# Shaping an antibody against immunity protein 35

The starting design is an antibody Fv that sits with its CDR loops against strands and loops of its target, immunity protein 35 of an Actinocorallia polymorphic toxin system. Structures and outcomes alike are computed: a prediction, not an assay, decides each comparison.

Target: MSRLEYLEDLGRELAGLGVGARVVSGEVPVLRVENPGPPVLDEVVGCEFGPGGALWFFWVGAGVLLAPVGEVGAARERVALVLAMAEGAES

Starting design: VH: EVQLLESGPELVRLGASVKVSCKASGYTFTDHNLYWVKQSHGKSLEWIGYIDPEDGIASYNQKFKGKATLTVDKSSSTAFMHLNSLTSEDSAVYYCARAYYSGYYDNYLDYWGQGTSVTVSS VL: DIVMTQAAPSVPVTPGESVSISCRSSKSLVDIFGETYLYWFLQRPGQSPQLLIYRVSNRYSGVPDRFSGSGSGTAFTLRISKVEAEDVGVYYCMQMLEAPFTFGGGTKLDVK

The two are predicted to dock like this:
Amino acid sequence: MSRLEYLEDLGRELAGLGVGARVVSGEVPVLRVENPGPPVLDEVVGCEFGPGGALWFFWVGAGVLLAPVGEVGAARERVALVLAMAEGAES
Amino acid sequence: EVQLLESGPELVRLGASVKVSCKASGYTFTDHNLYWVKQSHGKSLEWIGYIDPEDGIASYNQKFKGKATLTVDKSSSTAFMHLNSLTSEDSAVYYCARAYYSGYYDNYLDYWGQGTSVTVSS
Amino acid sequence: DIVMTQAAPSVPVTPGESVSISCRSSKSLVDIFGETYLYWFLQRPGQSPQLLIYRVSNRYSGVPDRFSGSGSGTAFTLRISKVEAEDVGVYYCMQMLEAPFTFGGGTKLDVK
């Protein structure tokens, strides 16, 4: 499975939670996650090899790992958690 | 049956270049990364880098940037390591190894080539 | 870079006895999910390395159960019970938490 296909899988999982996301093609594909709150955080998820030599989802700007790409549900939950925290901070 | 068959021993002169090949069989070549590992006489193993055969993108140990170049040929299921500007420090056995890649935490170097001896002579 | 240290370069052992091989890392090998990226390899004389243990304690397919791995954080042990003559070789630990991935200096098991 390619990096593009993994990012598409995460996008579908986020859509199941009502979170908009779109894959942005380029030299290195990324997933831009739509933040329904204020646009104050890095909203771009990438794929990169990390611990164990595994391919991981990560927040591109912060460099924070989300989950191995086979753990798409865990990645979805981590993205949703960040977005919920961002909405809470708005108040 | 998974096999990694490396090219034969190389005796090369100082300042020359060498290209080591690693032909994979018994699995889908683009499903798993290939690692390259150096073993100098009397020393431990050193990770050189790996290459993703799916997109041909390599990642290197900083120590080997500029020394080693990793490439693949998908059509022949073969990975290559090119070493340039050889010195006596480059004399070693070079292994390719398959990094089994599941998309989960179960990633490991499960199959290794037989090793390619490179001897740099003055 | 994470430094992997195997303090004993060589350990003599008699067949049938048990032995432990130690490995230490310069930082914790645990990721954010609690997974630990420590691996063990055996290199028999004249052979390429072969995988024994992945992620501290998981035996690779076909590895006899006399090989076991343990440890946490920065300190790790490979135990070989009832050592056999075929166990001769050099044992390497390796970390794969972060690049550059690094190996210990090796511990030679000298089976008498």

Numbering is sequential along each chain. CDR-L1 and CDR-L3 meet the target's Pro51–Gly53 turn, CDR-H2 faces its Arg3 and Phe49, and CDR-H3 reaches from its Ala54 to Glu71. This design is our first lead.

## Design 1

Problem: VH Asn107 (CDR-H3) rests on target Ala54, and VL Tyr37 (CDR-L1) on target Pro51 and Gly52. What does VH N107Q + VL Y37T do?

Solution: It comes out far behind in the prediction, with no reliable pose. Threonine is probably too short to cover the turn, though glutamine may also contribute.

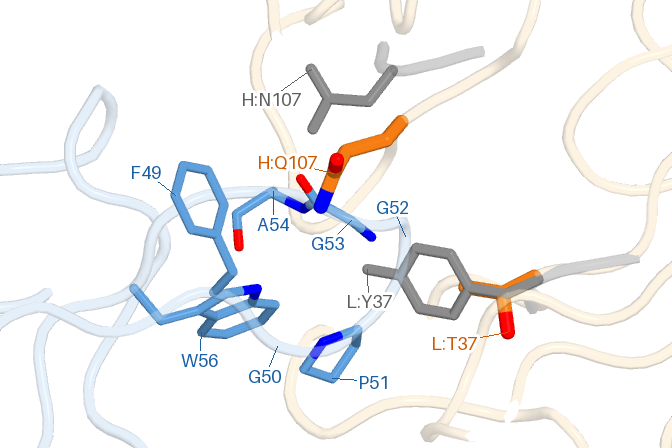
VH N107Q + VL Y37T overlaid on the lead's pose near target Pro51, Gly52 and Ala54, with old side chains gray, new ones orange and the target blue. These views use one predicted model apiece and draw its polar contacts as dashes; the text follows the consensus of the predictions, so the two can differ.

## Design 2

Problem: VH Gly103 (CDR-H3) hydrogen-bonds to target Gly70, backbone to backbone, while VL Tyr37 covers the turn. How does VH G103L + VL Y37L fare?

Solution: The predicted effect is strongly negative, and the pose is uncertain. The loop may need glycine's flexibility, the turn may need a flat ring, or both.

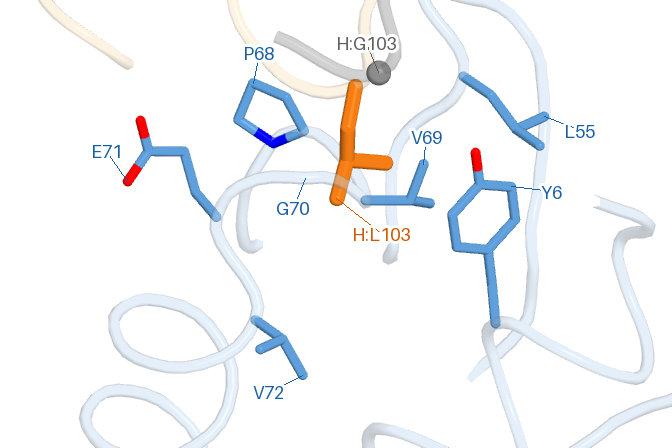
VH G103L overlaid on the lead's pose near target Val69 and Gly70.

## Design 3

Problem: VL Phe33 (CDR-L1) lies against target Trp56 and Ala67, with VL Tyr37 on the turn. What follows from VL F33L + Y37R?

Solution: This design falls far behind, without a dependable predicted pose. Losing two rings plausibly strips away packing surface.

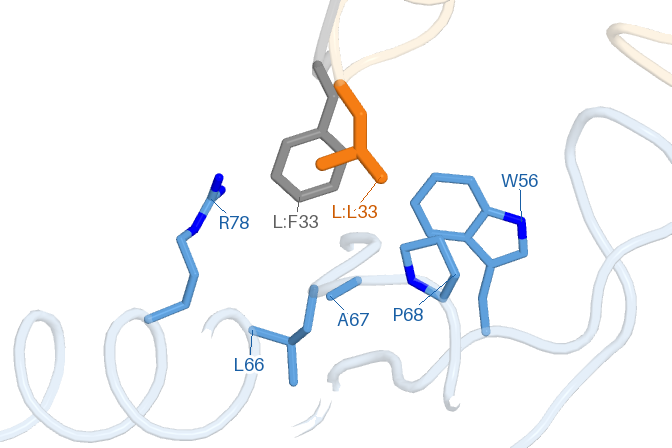
VL F33L overlaid on the lead's pose near target Trp56 and Ala67.

## Design 4

Problem: VH Tyr35 (CDR-H1) grazes target Gly53, and VH Gly103 bonds to target Gly70. What about VH Y35A + G103R?

Solution: The predicted effect is negative. Arg103 keeps the bond and reaches target Tyr6, but Ala35 makes no lasting contact and VL Asp31 leaves target Pro51. Alanine may leave a gap, or arginine may strain the loop.

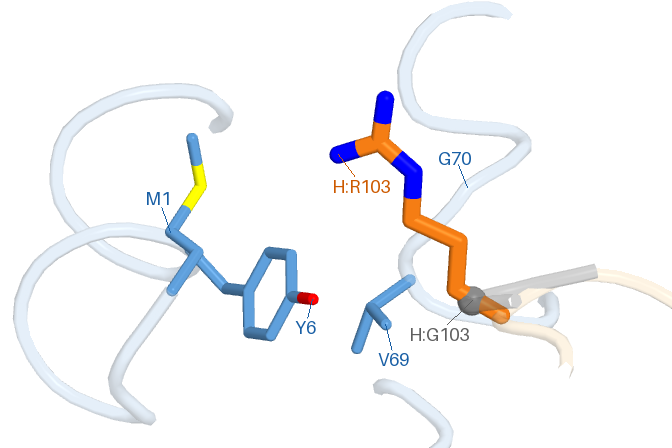
VH G103R near target Tyr6 and Gly70.

## Design 5

Problem: VH Asp52 (CDR-H2) forms a salt bridge with target Arg3, and VL Phe101 (CDR-L3) touches target Gly53. Where does VH D52R + VL F101M land?

Solution: It lands far behind in the prediction, with no trustworthy pose. Repulsion between the two arginines is a likely cause, although a ring is lost too.

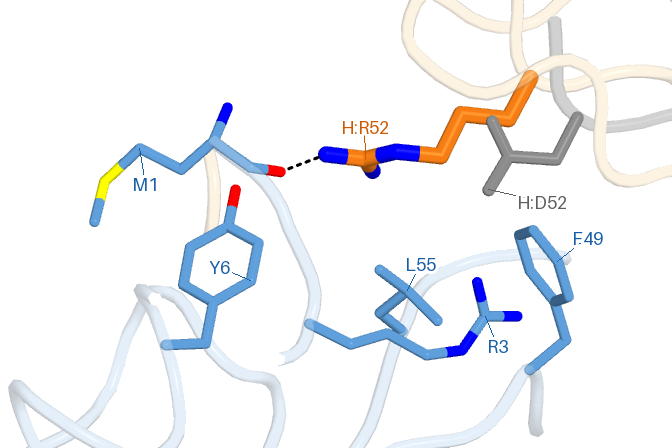
VH D52R near target Arg3 and Phe49.

## Design 6

Problem: VH Asp52 pairs with target Arg3, while VH Tyr101 (CDR-H3) rests on target Ala54 and Leu55. What does VH D52F + Y101D bring?

Solution: It comes out ahead in the prediction and becomes the current lead. Phe52 packs against target Phe49, while Asp101 only brushes that ring and target Leu55. VL Phe33 gains target Leu65, though VL Asp31 and Phe101 lose contacts. Aromatic packing may outweigh one salt bridge, especially as VH Asp55 still pairs with target Arg3.

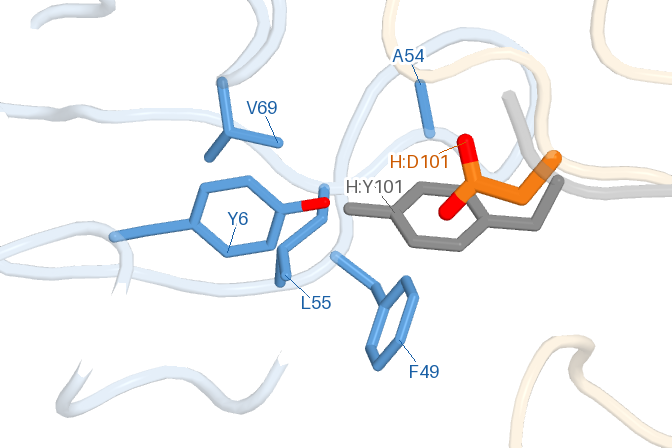
VH Y101D near target Phe49, Ala54 and Leu55.

## Design 7

Problem: VH Ala99 (CDR-H3) has no stable target contact, and VL Tyr37 covers target Pro51 and Gly52. How does VH A99N + VL Y37W compare?

Solution: The predicted effect is positive, and both edits carry forward. Asn99 hydrogen-bonds to the backbone of target Gly52 and Gly53, while Trp37 keeps covering the turn. Glycines leave their backbone accessible, which plausibly suits both an amide and a broad ring.

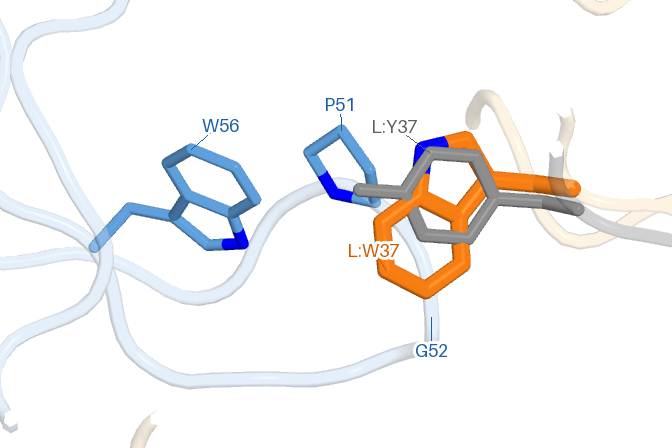
VL Y37W near target Pro51, Gly52 and Trp56.

## Design 8

Problem: VH Asp101 now touches target Ala54 and bonds to the target's Leu55 backbone; VH Asn107 contacts target Gly52 and Ala54. What happens with VH D101M + N107Y?

Solution: It comes out level in the prediction, so the current lead stays. Met101 packs on target Phe49 and Ala54, and Tyr107 keeps asparagine's partners. Hydrogen bonds to target Leu55 and Gly70 disappear, perhaps offsetting the added packing.

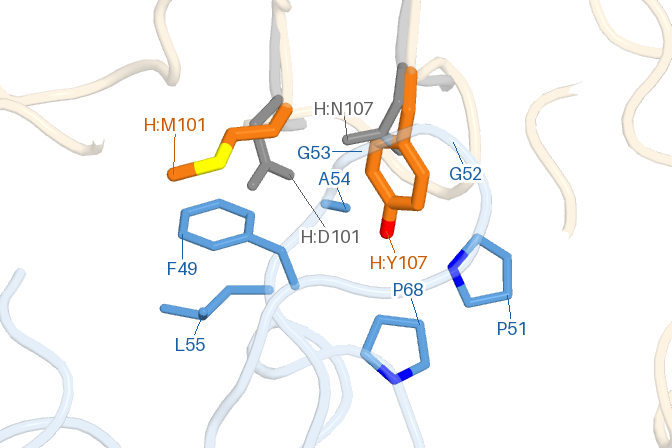
VH D101M + N107Y near target Phe49, Gly52 and Ala54.

## Design 9

Problem: VH Gly103 bonds to target Gly70, and VL Asp31 (CDR-L1) skims target Trp56. What is the effect of VH G103M + VL D31Y?

Solution: The design comes out behind in the prediction. Met103 keeps the bond and adds target Tyr6, Leu55 and Val69, while Tyr31 engages target Leu65. However, VH Asp101 loses its hold on target Ala54 and Leu55, suggesting that the added bulk shifts CDR-H3.

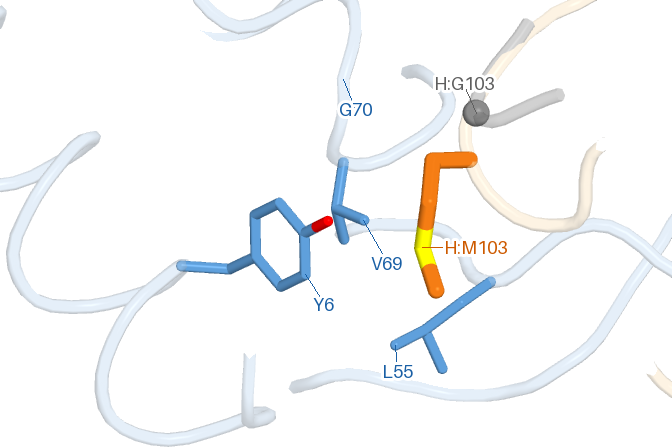
VH G103M near target Tyr6, Leu55, Val69 and Gly70.

## Design 10

Problem: VH Tyr35 grazes target Gly53, and VH Tyr50 (CDR-H2) leans on target Phe49. How does VH Y35D + Y50F do?

Solution: The predicted effect is neutral, and neither edit is kept. Phe50 preserves the packing, so the hydroxyl seems dispensable. Asp35 makes no steady contact, and target Gly53 trades its bond to VH Asn99 for packing with VL Phe101.

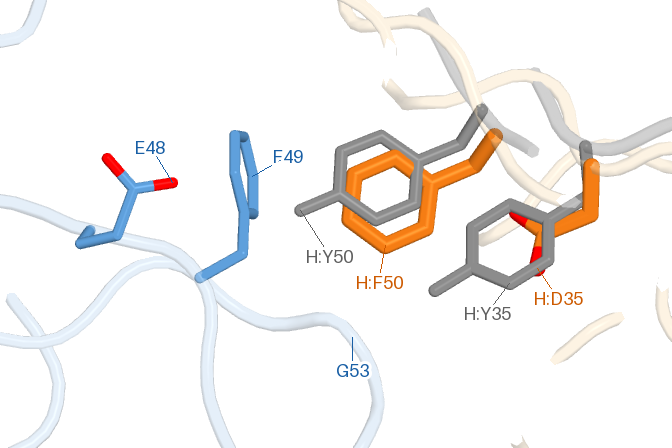
VH Y35D + Y50F near target Phe49 and Gly53.

## Design 11

Problem: VH Tyr104 (CDR-H3) lies against target Gly70 and Glu71, bonding to the former's backbone, while VH Tyr35 skims target Gly53. What does VH Y35F + Y104R yield?

Solution: It moves ahead in the prediction and becomes the current lead. Arg104 keeps the hydrogen bond and adds a salt bridge to target Glu71. Phe35 remains peripheral, and VL Phe101 regains target Gly53. Charge pairing is the likeliest explanation, though the edits are not separated.

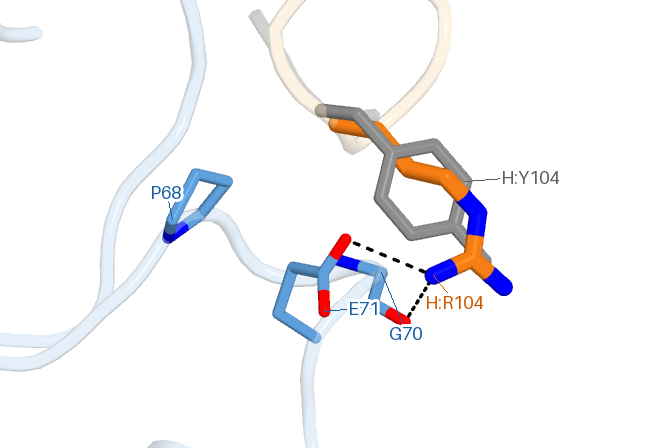
VH Y104R near target Gly70 and Glu71.

## Design 12

Problem: VH Phe35 brushes target Gly53, and VL Phe33 now contacts target Trp56, Leu65, Leu66 and Arg78. What comes of VH F35R + VL F33W?

Solution: The prediction is about even, leaving the current lead in place. Arg35 stays marginal. Trp33 bonds to the backbone of target Leu65 and Leu66 and packs on target Arg78 and Leu81, but leaves Trp56, apparently a fair exchange.

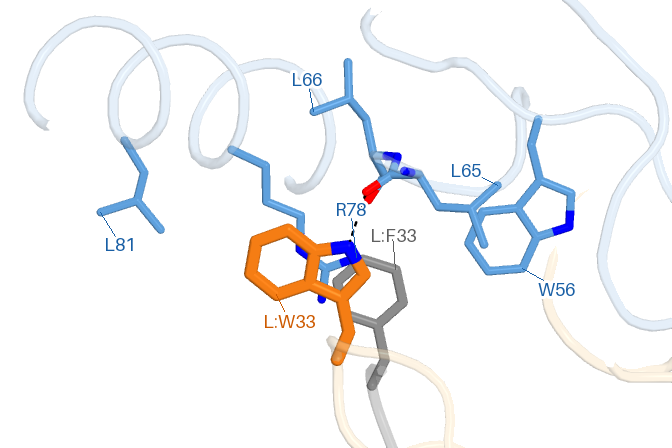
VL F33W near target Trp56, Leu65, Leu66, Arg78 and Leu81.

## Design 13

Problem: VH Phe52 packs against target Phe49, and VH Arg104 holds target Gly70 and Glu71. How does VH F52I + R104Y turn out?

Solution: The predicted effect is sharply negative. Ile52 contacts target Phe49 and Leu55, and Tyr104 still packs but loses arginine's polar bonds. VH Asp55 also parts from target Arg3. Losing both salt bridges probably matters.

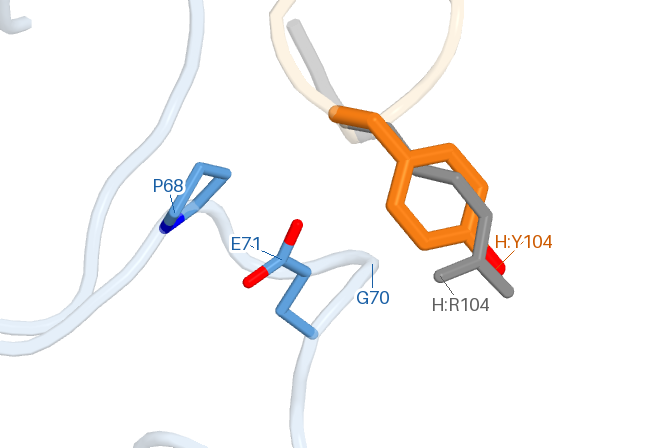
VH R104Y near target Gly70 and Glu71.

## Design 14

Problem: In CDR-H2, VH Glu54 touches target Ser2 and VH Asp55 pairs with target Arg3. What does VH E54D + D55G do?

Solution: It comes out far behind in the prediction. The shorter Asp54 only grazes target Met1 and Ser2, and Gly55 has no lasting contact. The loop appears to lose its grip on the target's N-terminus.

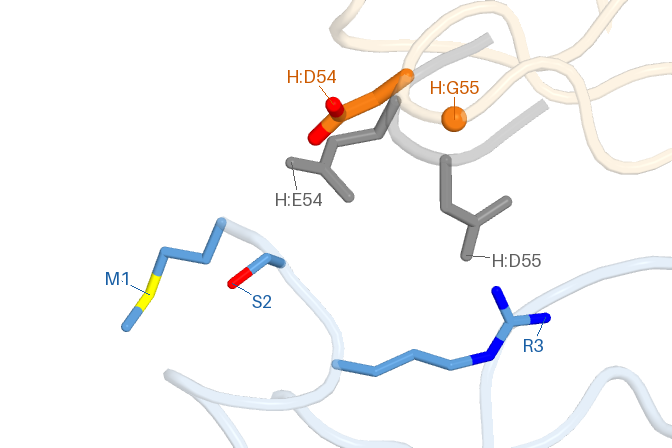
VH E54D + D55G near target Met1, Ser2 and Arg3.

## Design 15

Problem: In CDR-L3, VL Met96 packs and backbone-bonds with target Gly52, while VL Phe101 touches target Gly53. Where does VL M96L + F101V stand?

Solution: It trails far behind in the prediction. Leu96 keeps the bond and adds target Gly53, while Val101 meets target Phe49, which loses VH Asn33 and Phe52. The branched side chains may disturb the surrounding packing.

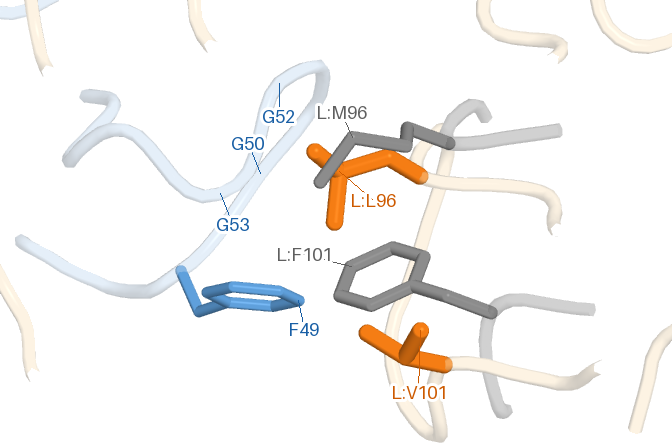
VL M96L + F101V near target Phe49, Gly52 and Gly53.

## What this target wants

Design 11 is the best overall, far ahead of the start in the prediction and with a confidently modelled interface. It carries VH Y35F + D52F + A99N + Y101D + Y104R and VL Y37W.

Final design: VH: EVQLLESGPELVRLGASVKVSCKASGYTFTDHNLFWVKQSHGKSLEWIGYIFPEDGIASYNQKFKGKATLTVDKSSSTAFMHLNSLTSEDSAVYYCARNYDSGRYDNYLDYWGQGTSVTVSS VL: DIVMTQAAPSVPVTPGESVSISCRSSKSLVDIFGETWLYWFLQRPGQSPQLLIYRVSNRYSGVPDRFSGSGSGTAFTLRISKVEAEDVGVYYCMQMLEAPFTFGGGTKLDVK

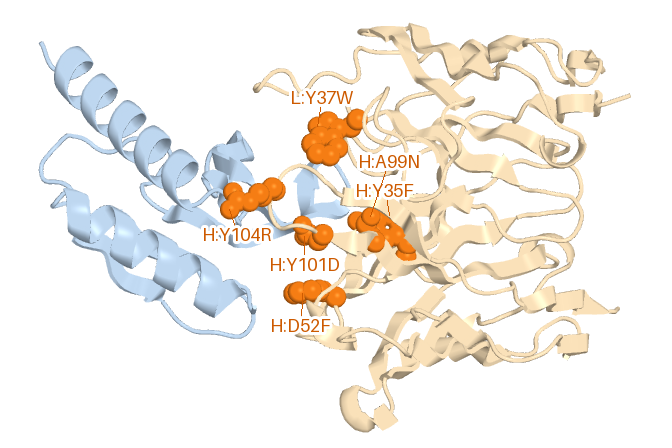
The final complex, with the target pale blue, the binder pale orange and changed side chains as orange spheres.

Since edits come in pairs, individual preferences remain inferences. The predictions favor rings at VH 50 and 52 against target Phe49, and at VL 33 near the target's Leu65 and Arg78. Around the target's Pro51–Gly53 turn, they favor VL Trp37, Met96 and Phe101, with VH Asn99 bonding to the backbone. They also favor opposite charges at either end: VH Asp55 for target Arg3, and VH Arg104 for target Glu71.

VH 35 and 101 appear more tolerant. The predictions argue against replacing VH Gly103 with bulky residues, removing the ring at VL 37 or 101, and placing arginine at VH 52, opposite target Arg3.